# Substitutions in a nanobody against a peptidase inhibitor I78 family protein

The target is a peptidase inhibitor I78 family protein, or possibly one domain of it: MAPTQGSQDTPDRYVGLDAESAERQAHDRGWSTVRQLPPGAIITMEYRAGRLNFEVRDGTVTRAWKG

The starting nanobody, numbered sequentially along its chain, is: QVKLQESGGGLVQPGESLTLSCAVSVRLSDLLGIGWYRQAPGKQREMVASINRLDRTKYLDSVKGRFTVSRDNTKNTVKLQMNSLKPEDTAIYYCNAAYVEDSELGNYWGQGTQVTVSS

Predicted complex (target, then binder):
Amino acid sequence: MAPTQGSQDTPDRYVGLDAESAERQAHDRGWSTVRQLPPGAIITMEYRAGRLNFEVRDGTVTRAWKG
Amino acid sequence: QVKLQESGGGLVQPGESLTLSCAVSVRLSDLLGIGWYRQAPGKQREMVASINRLDRTKYLDSVKGRFTVSRDNTKNTVKLQMNSLKPEDTAIYYCNAAYVEDSELGNYWGQGTQVTVSS
Repeated sequence: MAPTQGSQDTPDRYVGLDAESAERQAHDRGWSTVRQLPPGAIITMEYRAGRLNFEVRDGTVTRAWKG
Repeated sequence: QVKLQESGGGLVQPGESLTLSCAVSVRLSDLLGIGWYRQAPGKQREMVASINRLDRTKYLDSVKGRFTVSRDNTKNTVKLQMNSLKPEDTAIYYCNAAYVEDSELGNYWGQGTQVTVSS
């Protein structure tokens, strides 16, 4: 089983990137799940290990965080 | 650390109103979301109402039309106006905030405030 690099990654690296490219890069770097959210999305109280979240506006990542 | 402190709970008669308040130690605009959950004895904690930084709200179906969540960025508080209270609303009410720190999602909870509606 290959080690997951997502927990070692810095989510801020994705801010400013095209969301499609950012998601592909994130998967390549070992994130299990990428969730893209519009501004104003209602956030549940769940945390998911291996998930990277992007807030996306006009196709660009404006905020990124794990959980 | 985000600190949340609830107030405003109490014992009321059916049909009466209460206002719950949640004081928050960070700017409300910095939260991904904040809201109210409740837990009655022997039941799972359930979301009652939430509001995000763009003022989008969500409500539990059984409280729609009776409960209103609002926020005051100036006072750094979130309120839950509870009208037409029923015995089934009896629960401990918790304030919950979703906040990102060091690029990681955190969920923060207050200690809770008891709301009791006499049967």

All structures here are computed rather than measured, as is every judgment of whether a change strengthens, weakens or preserves binding.

## V100S

V100, in the nanobody's CDR3, rests against the target's W65. Checked in silico, V100S looks like a downgrade from the starting design.

The variant has no reliably predicted binding position. Serine is smaller and more polar than valine, so it probably makes a poorer partner for the broad ring of tryptophan.

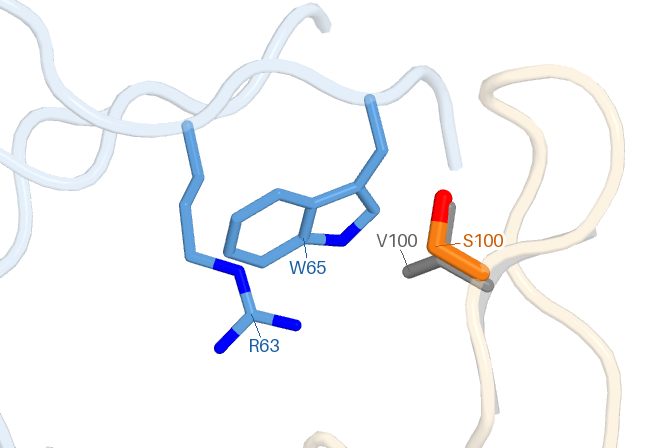
V100S near target R63 and W65, with the old side chain in gray, the new one in orange and target residues in blue. Throughout, dashed lines are the polar contacts of just the one model drawn; a bond that most other predictions lack is treated as absent in the text.

## L105Q

The nanobody's L105, also in CDR3, touches target G67 and makes a backbone-to-backbone hydrogen bond with target K66. What L105Q produces is tighter predicted binding, and it becomes the best design so far.

Glutamine keeps the backbone bond and adds hydrogen bonds to target W65 and the backbone of target T44 and E46. Elsewhere, nanobody R56 now meets target G40. The likely advantage is glutamine's amide, which can pair with polar groups that a leucine side chain cannot satisfy.

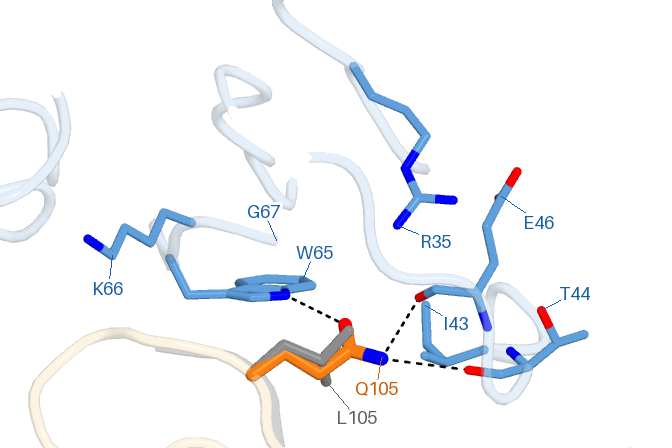
L105Q among target T44, E46, W65, K66 and G67.

## L32F

In CDR1, nanobody L32 sits against target I43 and W65. With L32F in place, predicted binding is far weaker than for the best design so far.

No dependable complex emerges. Phenylalanine is hydrophobic too, so the difficulty may be fitting a flat, rigid ring among the present neighbors.

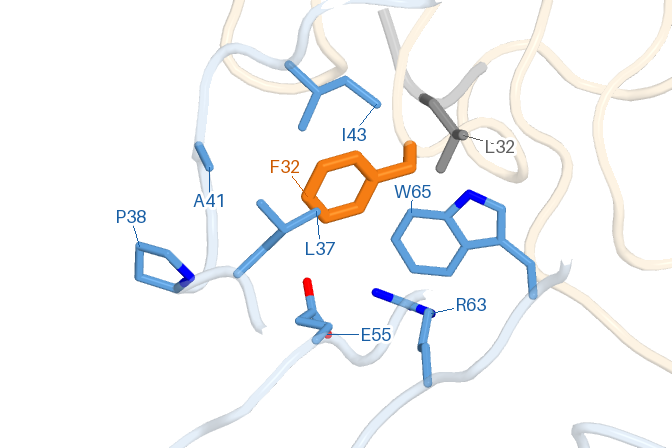
L32F with target I43, R63 and W65.

## L32V

This variant shortens the same nanobody leucine, the one touching target I43 and W65. Computationally, L32V looks like a major downgrade.

The nanobody's placement is again uncertain. Valine branches closer to the backbone and may not reach across the surface that leucine covers.

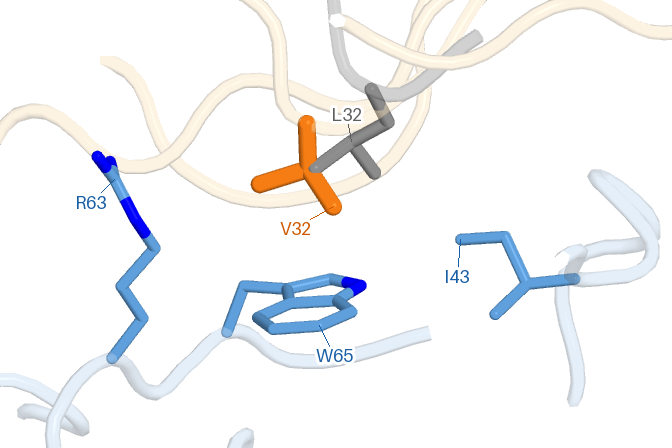
L32V beside target I43, R63 and W65.

## K58R/S103G

Nanobody K58, in CDR2, lies against target I42. S103, in CDR3, touches target P11 and hydrogen bonds to target K66, backbone to backbone. Together, K58R/S103G gives tighter predicted binding, and both substitutions join L105Q in the best design so far.

Arginine still meets I42, while glycine gives up P11 but keeps the bond to K66, which needs no side chain. Glycine's flexibility might help the loop settle, but the contacts do not explain the gain, and neither substitution is tested alone.

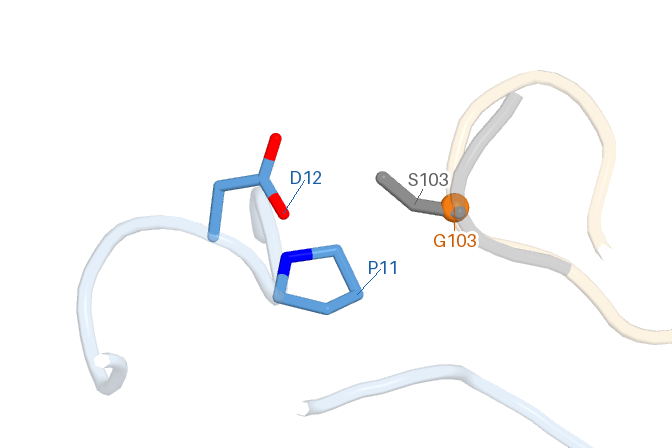
S103G near target P11 and D12.

## L32F with K58R/S103G in place

Nanobody L32 still contacts target I43 and W65 in the updated design. With L32F added, modelled binding is far weaker than for the best design so far.

The complex remains poorly defined, so the changes at nanobody positions 58 and 103 apparently do not help accommodate the ring.

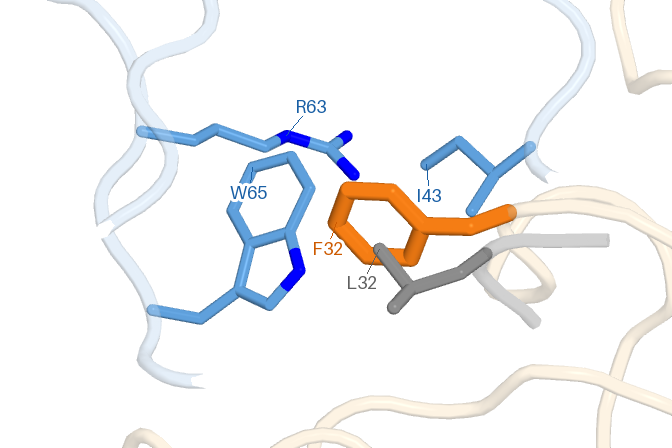
L32F alongside target I43, R63 and W65.

## L32F/N52T

Here the swap of nanobody L32, against target I43 and W65, is paired with one in CDR2. There, N52 touches target I42 and hydrogen bonds to the backbone of target G40 and A41. In silico, L32F/N52T looks like a steep downgrade.

No trustworthy arrangement is found. Threonine may be too short to reproduce asparagine's bonds, but L32F already does this badly alone, so the effect of N52T is unknown.

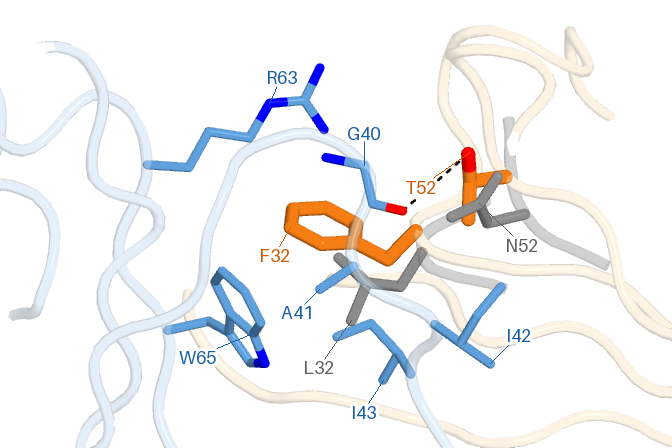
N52T and L32F with target G40, A41, I42, I43 and W65.

## L32A/N107S

Nanobody L32 covers target I43 and W65, while N107, in CDR3, lies against target M45 and hydrogen bonds to its backbone. L32A/N107S yields much weaker predicted binding.

The model cannot place this variant with confidence. Both side chains shrink, plausibly costing hydrophobic contact at one site and hydrogen-bonding reach at the other, though their shares cannot be separated.

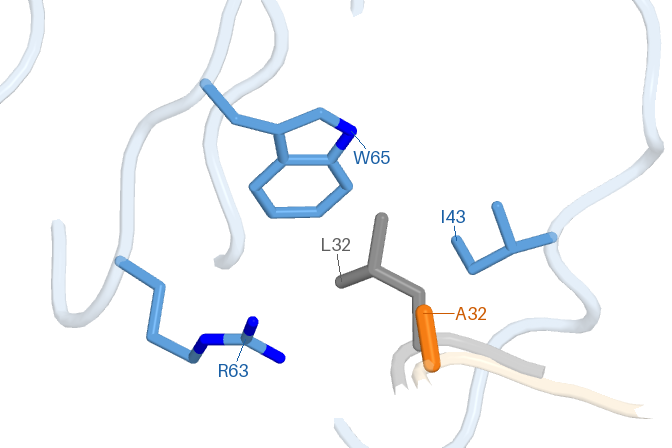
L32A near target I43, R63 and W65.

## L54G/E104R

The nanobody's L54, in CDR2, touches target G40. Its E104, in CDR3, lies against target Y47 and K66 and hydrogen bonds to Y47. With L54G/E104R in place, binding is predicted to fall well below that of the best design so far.

There is no reliable structure to inspect. Arginine would put positive charge beside the target's lysine, and glycine removes a side chain while loosening CDR2. Either could be responsible.

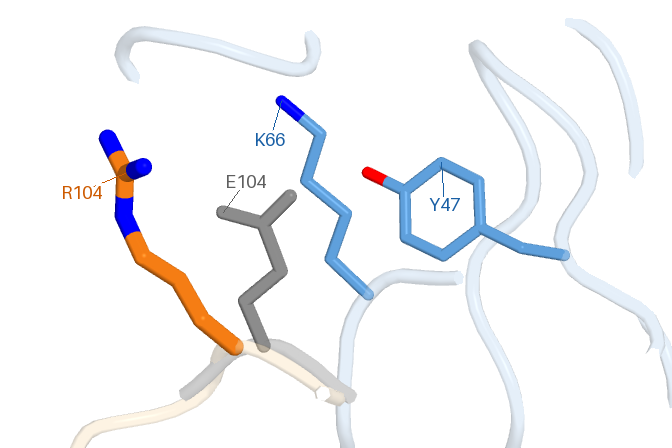
E104R, laid onto the earlier design's pose, with target Y47 and K66.

## R56K

Nanobody R56, in CDR2, rests on target G40. Checked computationally, R56K looks like a downgrade.

Lysine only grazes target G40 and I42. Since the charge is unchanged, shape probably matters: arginine's flat guanidinium group can lie along the exposed backbone at a glycine, whereas lysine's tip offers less surface.

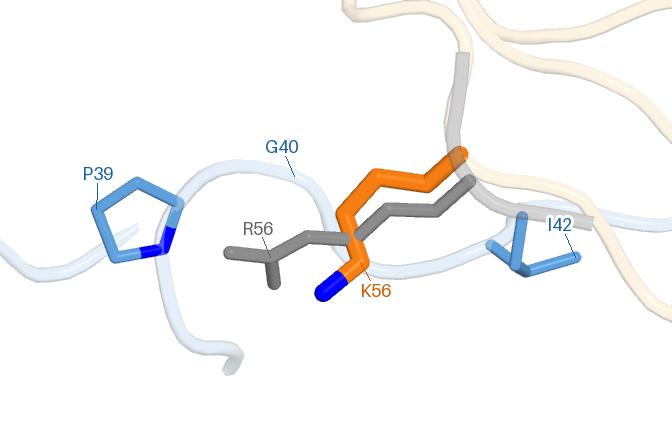
R56K beside target P39, G40 and I42.

## S50W/E104W

In CDR2, nanobody S50 makes only glancing contact with target I42 and I43. Nanobody E104 contacts target K66 and Y47, with a hydrogen bond to the tyrosine. What S50W/E104W produces is far weaker predicted binding.

Both tryptophans find partners. W50 meets target I42, I43 and T44 and bonds to the I43 backbone, while W104 lies against target Y47, K66 and G67 without the hydrogen bond. However, nanobody Y37 loses its contact with target M45, and both Y37 and N107 lose their bonds to the M45 backbone. The added bulk may shift the nanobody, trading established interactions for less useful ones.

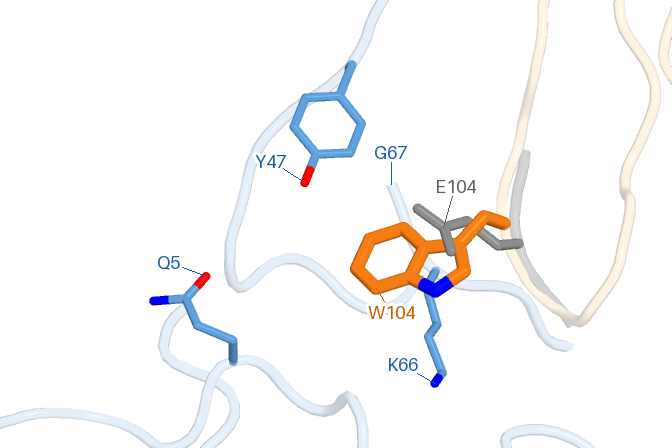
E104W among target Y47, K66 and G67.

## G33K

Nanobody G33, in CDR1, just brushes target I43. With G33K in place, computed binding is far weaker than for the best design so far.

The variant has no well-supported binding position. A long, charged side chain probably crowds this hydrophobic spot, and CDR1 may also depend on glycine's backbone freedom.

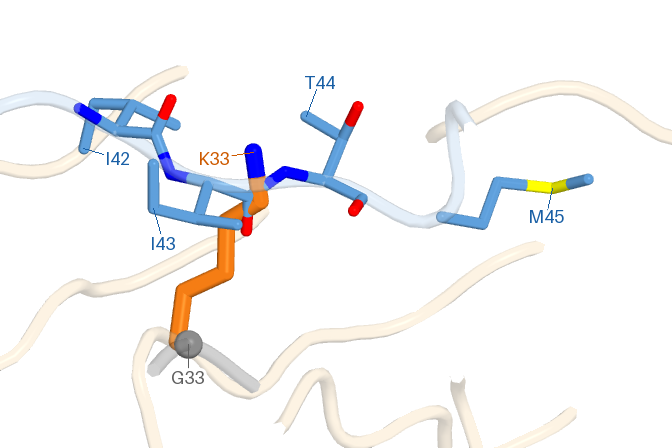
G33K, overlaid on the earlier design's pose, near target I42, I43, T44 and M45.

## A98D

In CDR3, nanobody A98 lies at the edge of contact with target I43 and T44. Evaluated in silico, A98D looks like a large step down.

The predicted complex is unreliable. A likely cause is that aspartate would have to shed water beside an isoleucine, with no obvious partner for its charge.

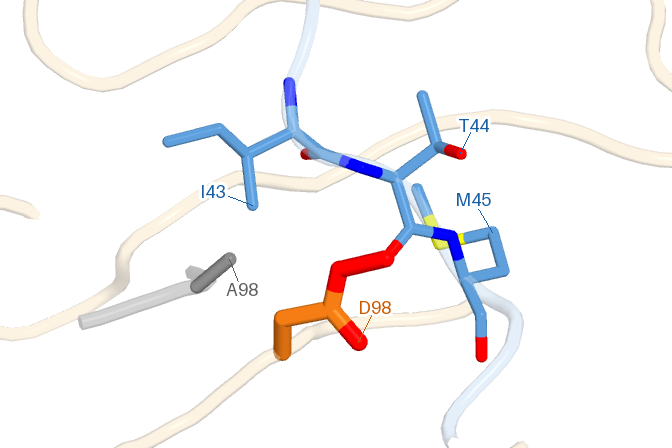
A98D next to target I43, T44 and M45.

## R53K/E104I

Nanobody R53, in CDR2, forms a salt bridge with target E55 but also sits near the like-charged target R63. Nanobody E104 touches target K66 and hydrogen bonds to target Y47. R53K/E104I leads to much weaker predicted binding.

The model settles on no convincing arrangement. Lysine preserves the charge at 53, while isoleucine removes both charge and hydrogen bonding at 104. That makes E104I the chemically likelier cause, although it is not isolated.

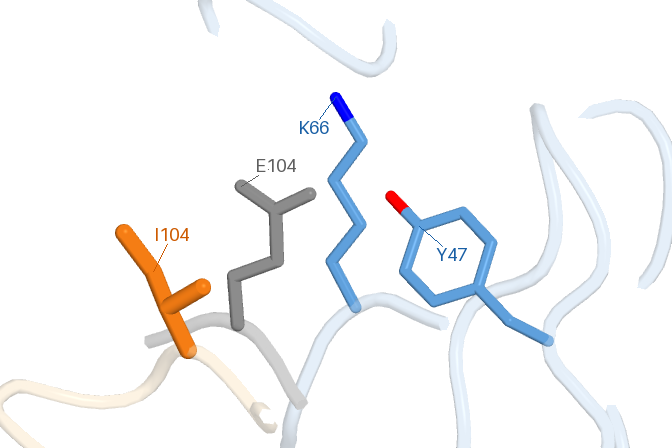
E104I, placed on the earlier design's pose, with target Y47 and K66.

## L32F/N52T/R56V

On the nanobody, L32 meets target I43 and W65, N52 touches target I42 and bonds to the backbone of G40 and A41, and R56 rests on that same G40. With L32F/N52T/R56V in place, predicted binding is far below that of the best design so far.

The binding position is unresolved. Valine lacks arginine's reach, but L32F/N52T already fares this poorly, so little can be said about R56V itself.

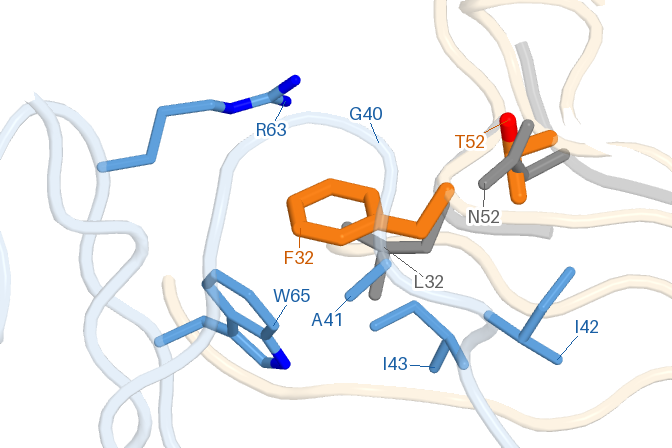
N52T and L32F near target G40, A41, I42, I43 and W65.

## E104Q/Q105N/N107M

All three nanobody residues make hydrogen bonds to the target: E104 to Y47, Q105 to W65 and the backbone of T44 and K66, and N107 to the backbone of M45. Computationally, E104Q/Q105N/N107M looks like a severe downgrade.

No firm prediction of the complex results. The substitutions respectively remove a charge, shorten an amide's reach and replace a polar group with a hydrophobic one. Together they probably unravel CDR3's hydrogen-bond network.

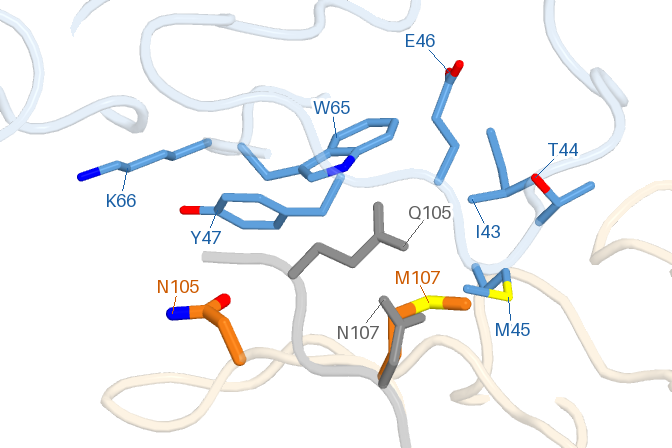
Q105N and N107M, laid onto the earlier design's pose, with target T44, M45, E46, W65 and K66.

## N107R

Nanobody N107 sits against target M45 and bonds to its backbone. What N107R produces is much weaker modelled binding.

This complex is uncertain too. Arginine can donate hydrogen bonds, but it is charged and much longer, so it probably cannot mimic a compact amide beside the methionine.

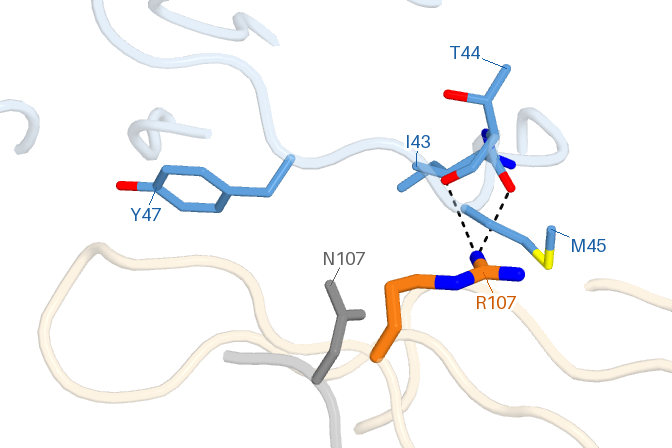
N107R near target I43, T44, M45 and Y47.

## L32F/R53S/A98V

Nanobody L32 contacts target I43 and W65, R53 pairs with target E55 while lying close to target R63, and A98 only skims target I43 and T44. With L32F/R53S/A98V in place, predicted binding is stronger than for the best design so far, and all three substitutions are kept.

F32 now lies against target R63 and W65, and V98 makes fuller contact with target I43 and T44. S53 has no consistent partner. Nanobody Q105 gains a bond to the backbone of target E46 and contact with target Y47, while nanobody N52 loses its bond to target A41.

One reading is that valine covers I43 as phenylalanine turns toward R63, while serine makes room and relieves charge repulsion at the cost of the salt bridge. No substitution can take the credit alone, but one that fares badly by itself can clearly belong to a favorable combination.

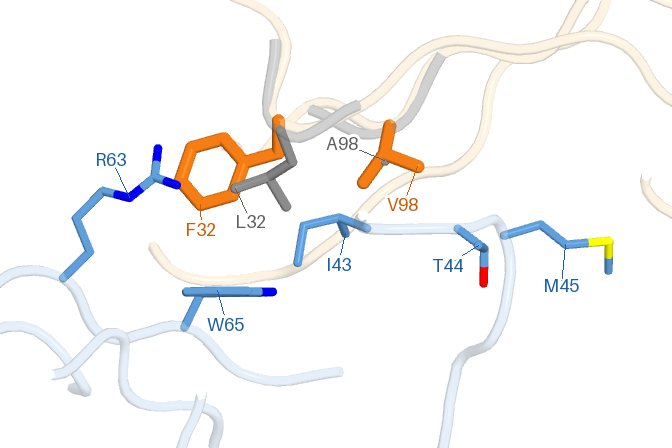
L32F and A98V with target I43, T44, M45, R63 and W65.

## What this target wants from a binder

The best design overall carries L32F/R53S/K58R/A98V/S103G/L105Q. It is predicted to bind far better than the starting nanobody, with a confidently modelled interface.

Its sequence is: QVKLQESGGGLVQPGESLTLSCAVSVRLSDLFGIGWYRQAPGKQREMVASINSLDRTRYLDSVKGRFTVSRDNTKNTVKLQMNSLKPEDTAIYYCNAVYVEDGEQGNYWGQGTQVTVSS

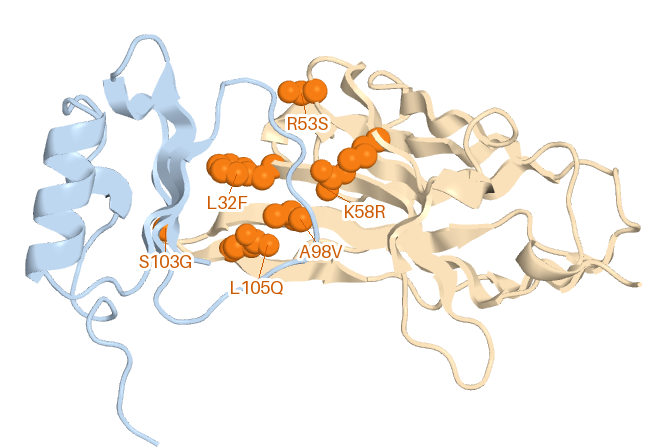
The whole final complex, with the target in pale blue, the nanobody in pale orange and side chains that differ from the start as orange spheres.

The predictions favor hydrophobic cover for target I43 and W65, supplied by nanobody V98, V100 and F32. Phenylalanine at 32 is favored only alongside R53S/A98V, and leucine does better in the other settings tried. Nanobody Y37, N107 and W109 gather around target M45, with Y37 and N107 also bonding to its backbone.

They also favor polar side chains of the right length along the target's exposed backbone. Nanobody Q105, the clearest individual gain, reaches target T44 and E46, while the backbone at 103 and 105 pairs with target K66. E104 suits target Y47 and K66, although it was only ever replaced in combination. In CDR2, N52, R56 and R58 hold the target loop from P39 to I42, with arginine preferred to lysine at 56.

On the nanobody, the predictions argue against small residues at 32, serine at 100, lysine at 33, aspartate at 98, arginine at 107, and added bulk that disturbs the hold on target M45.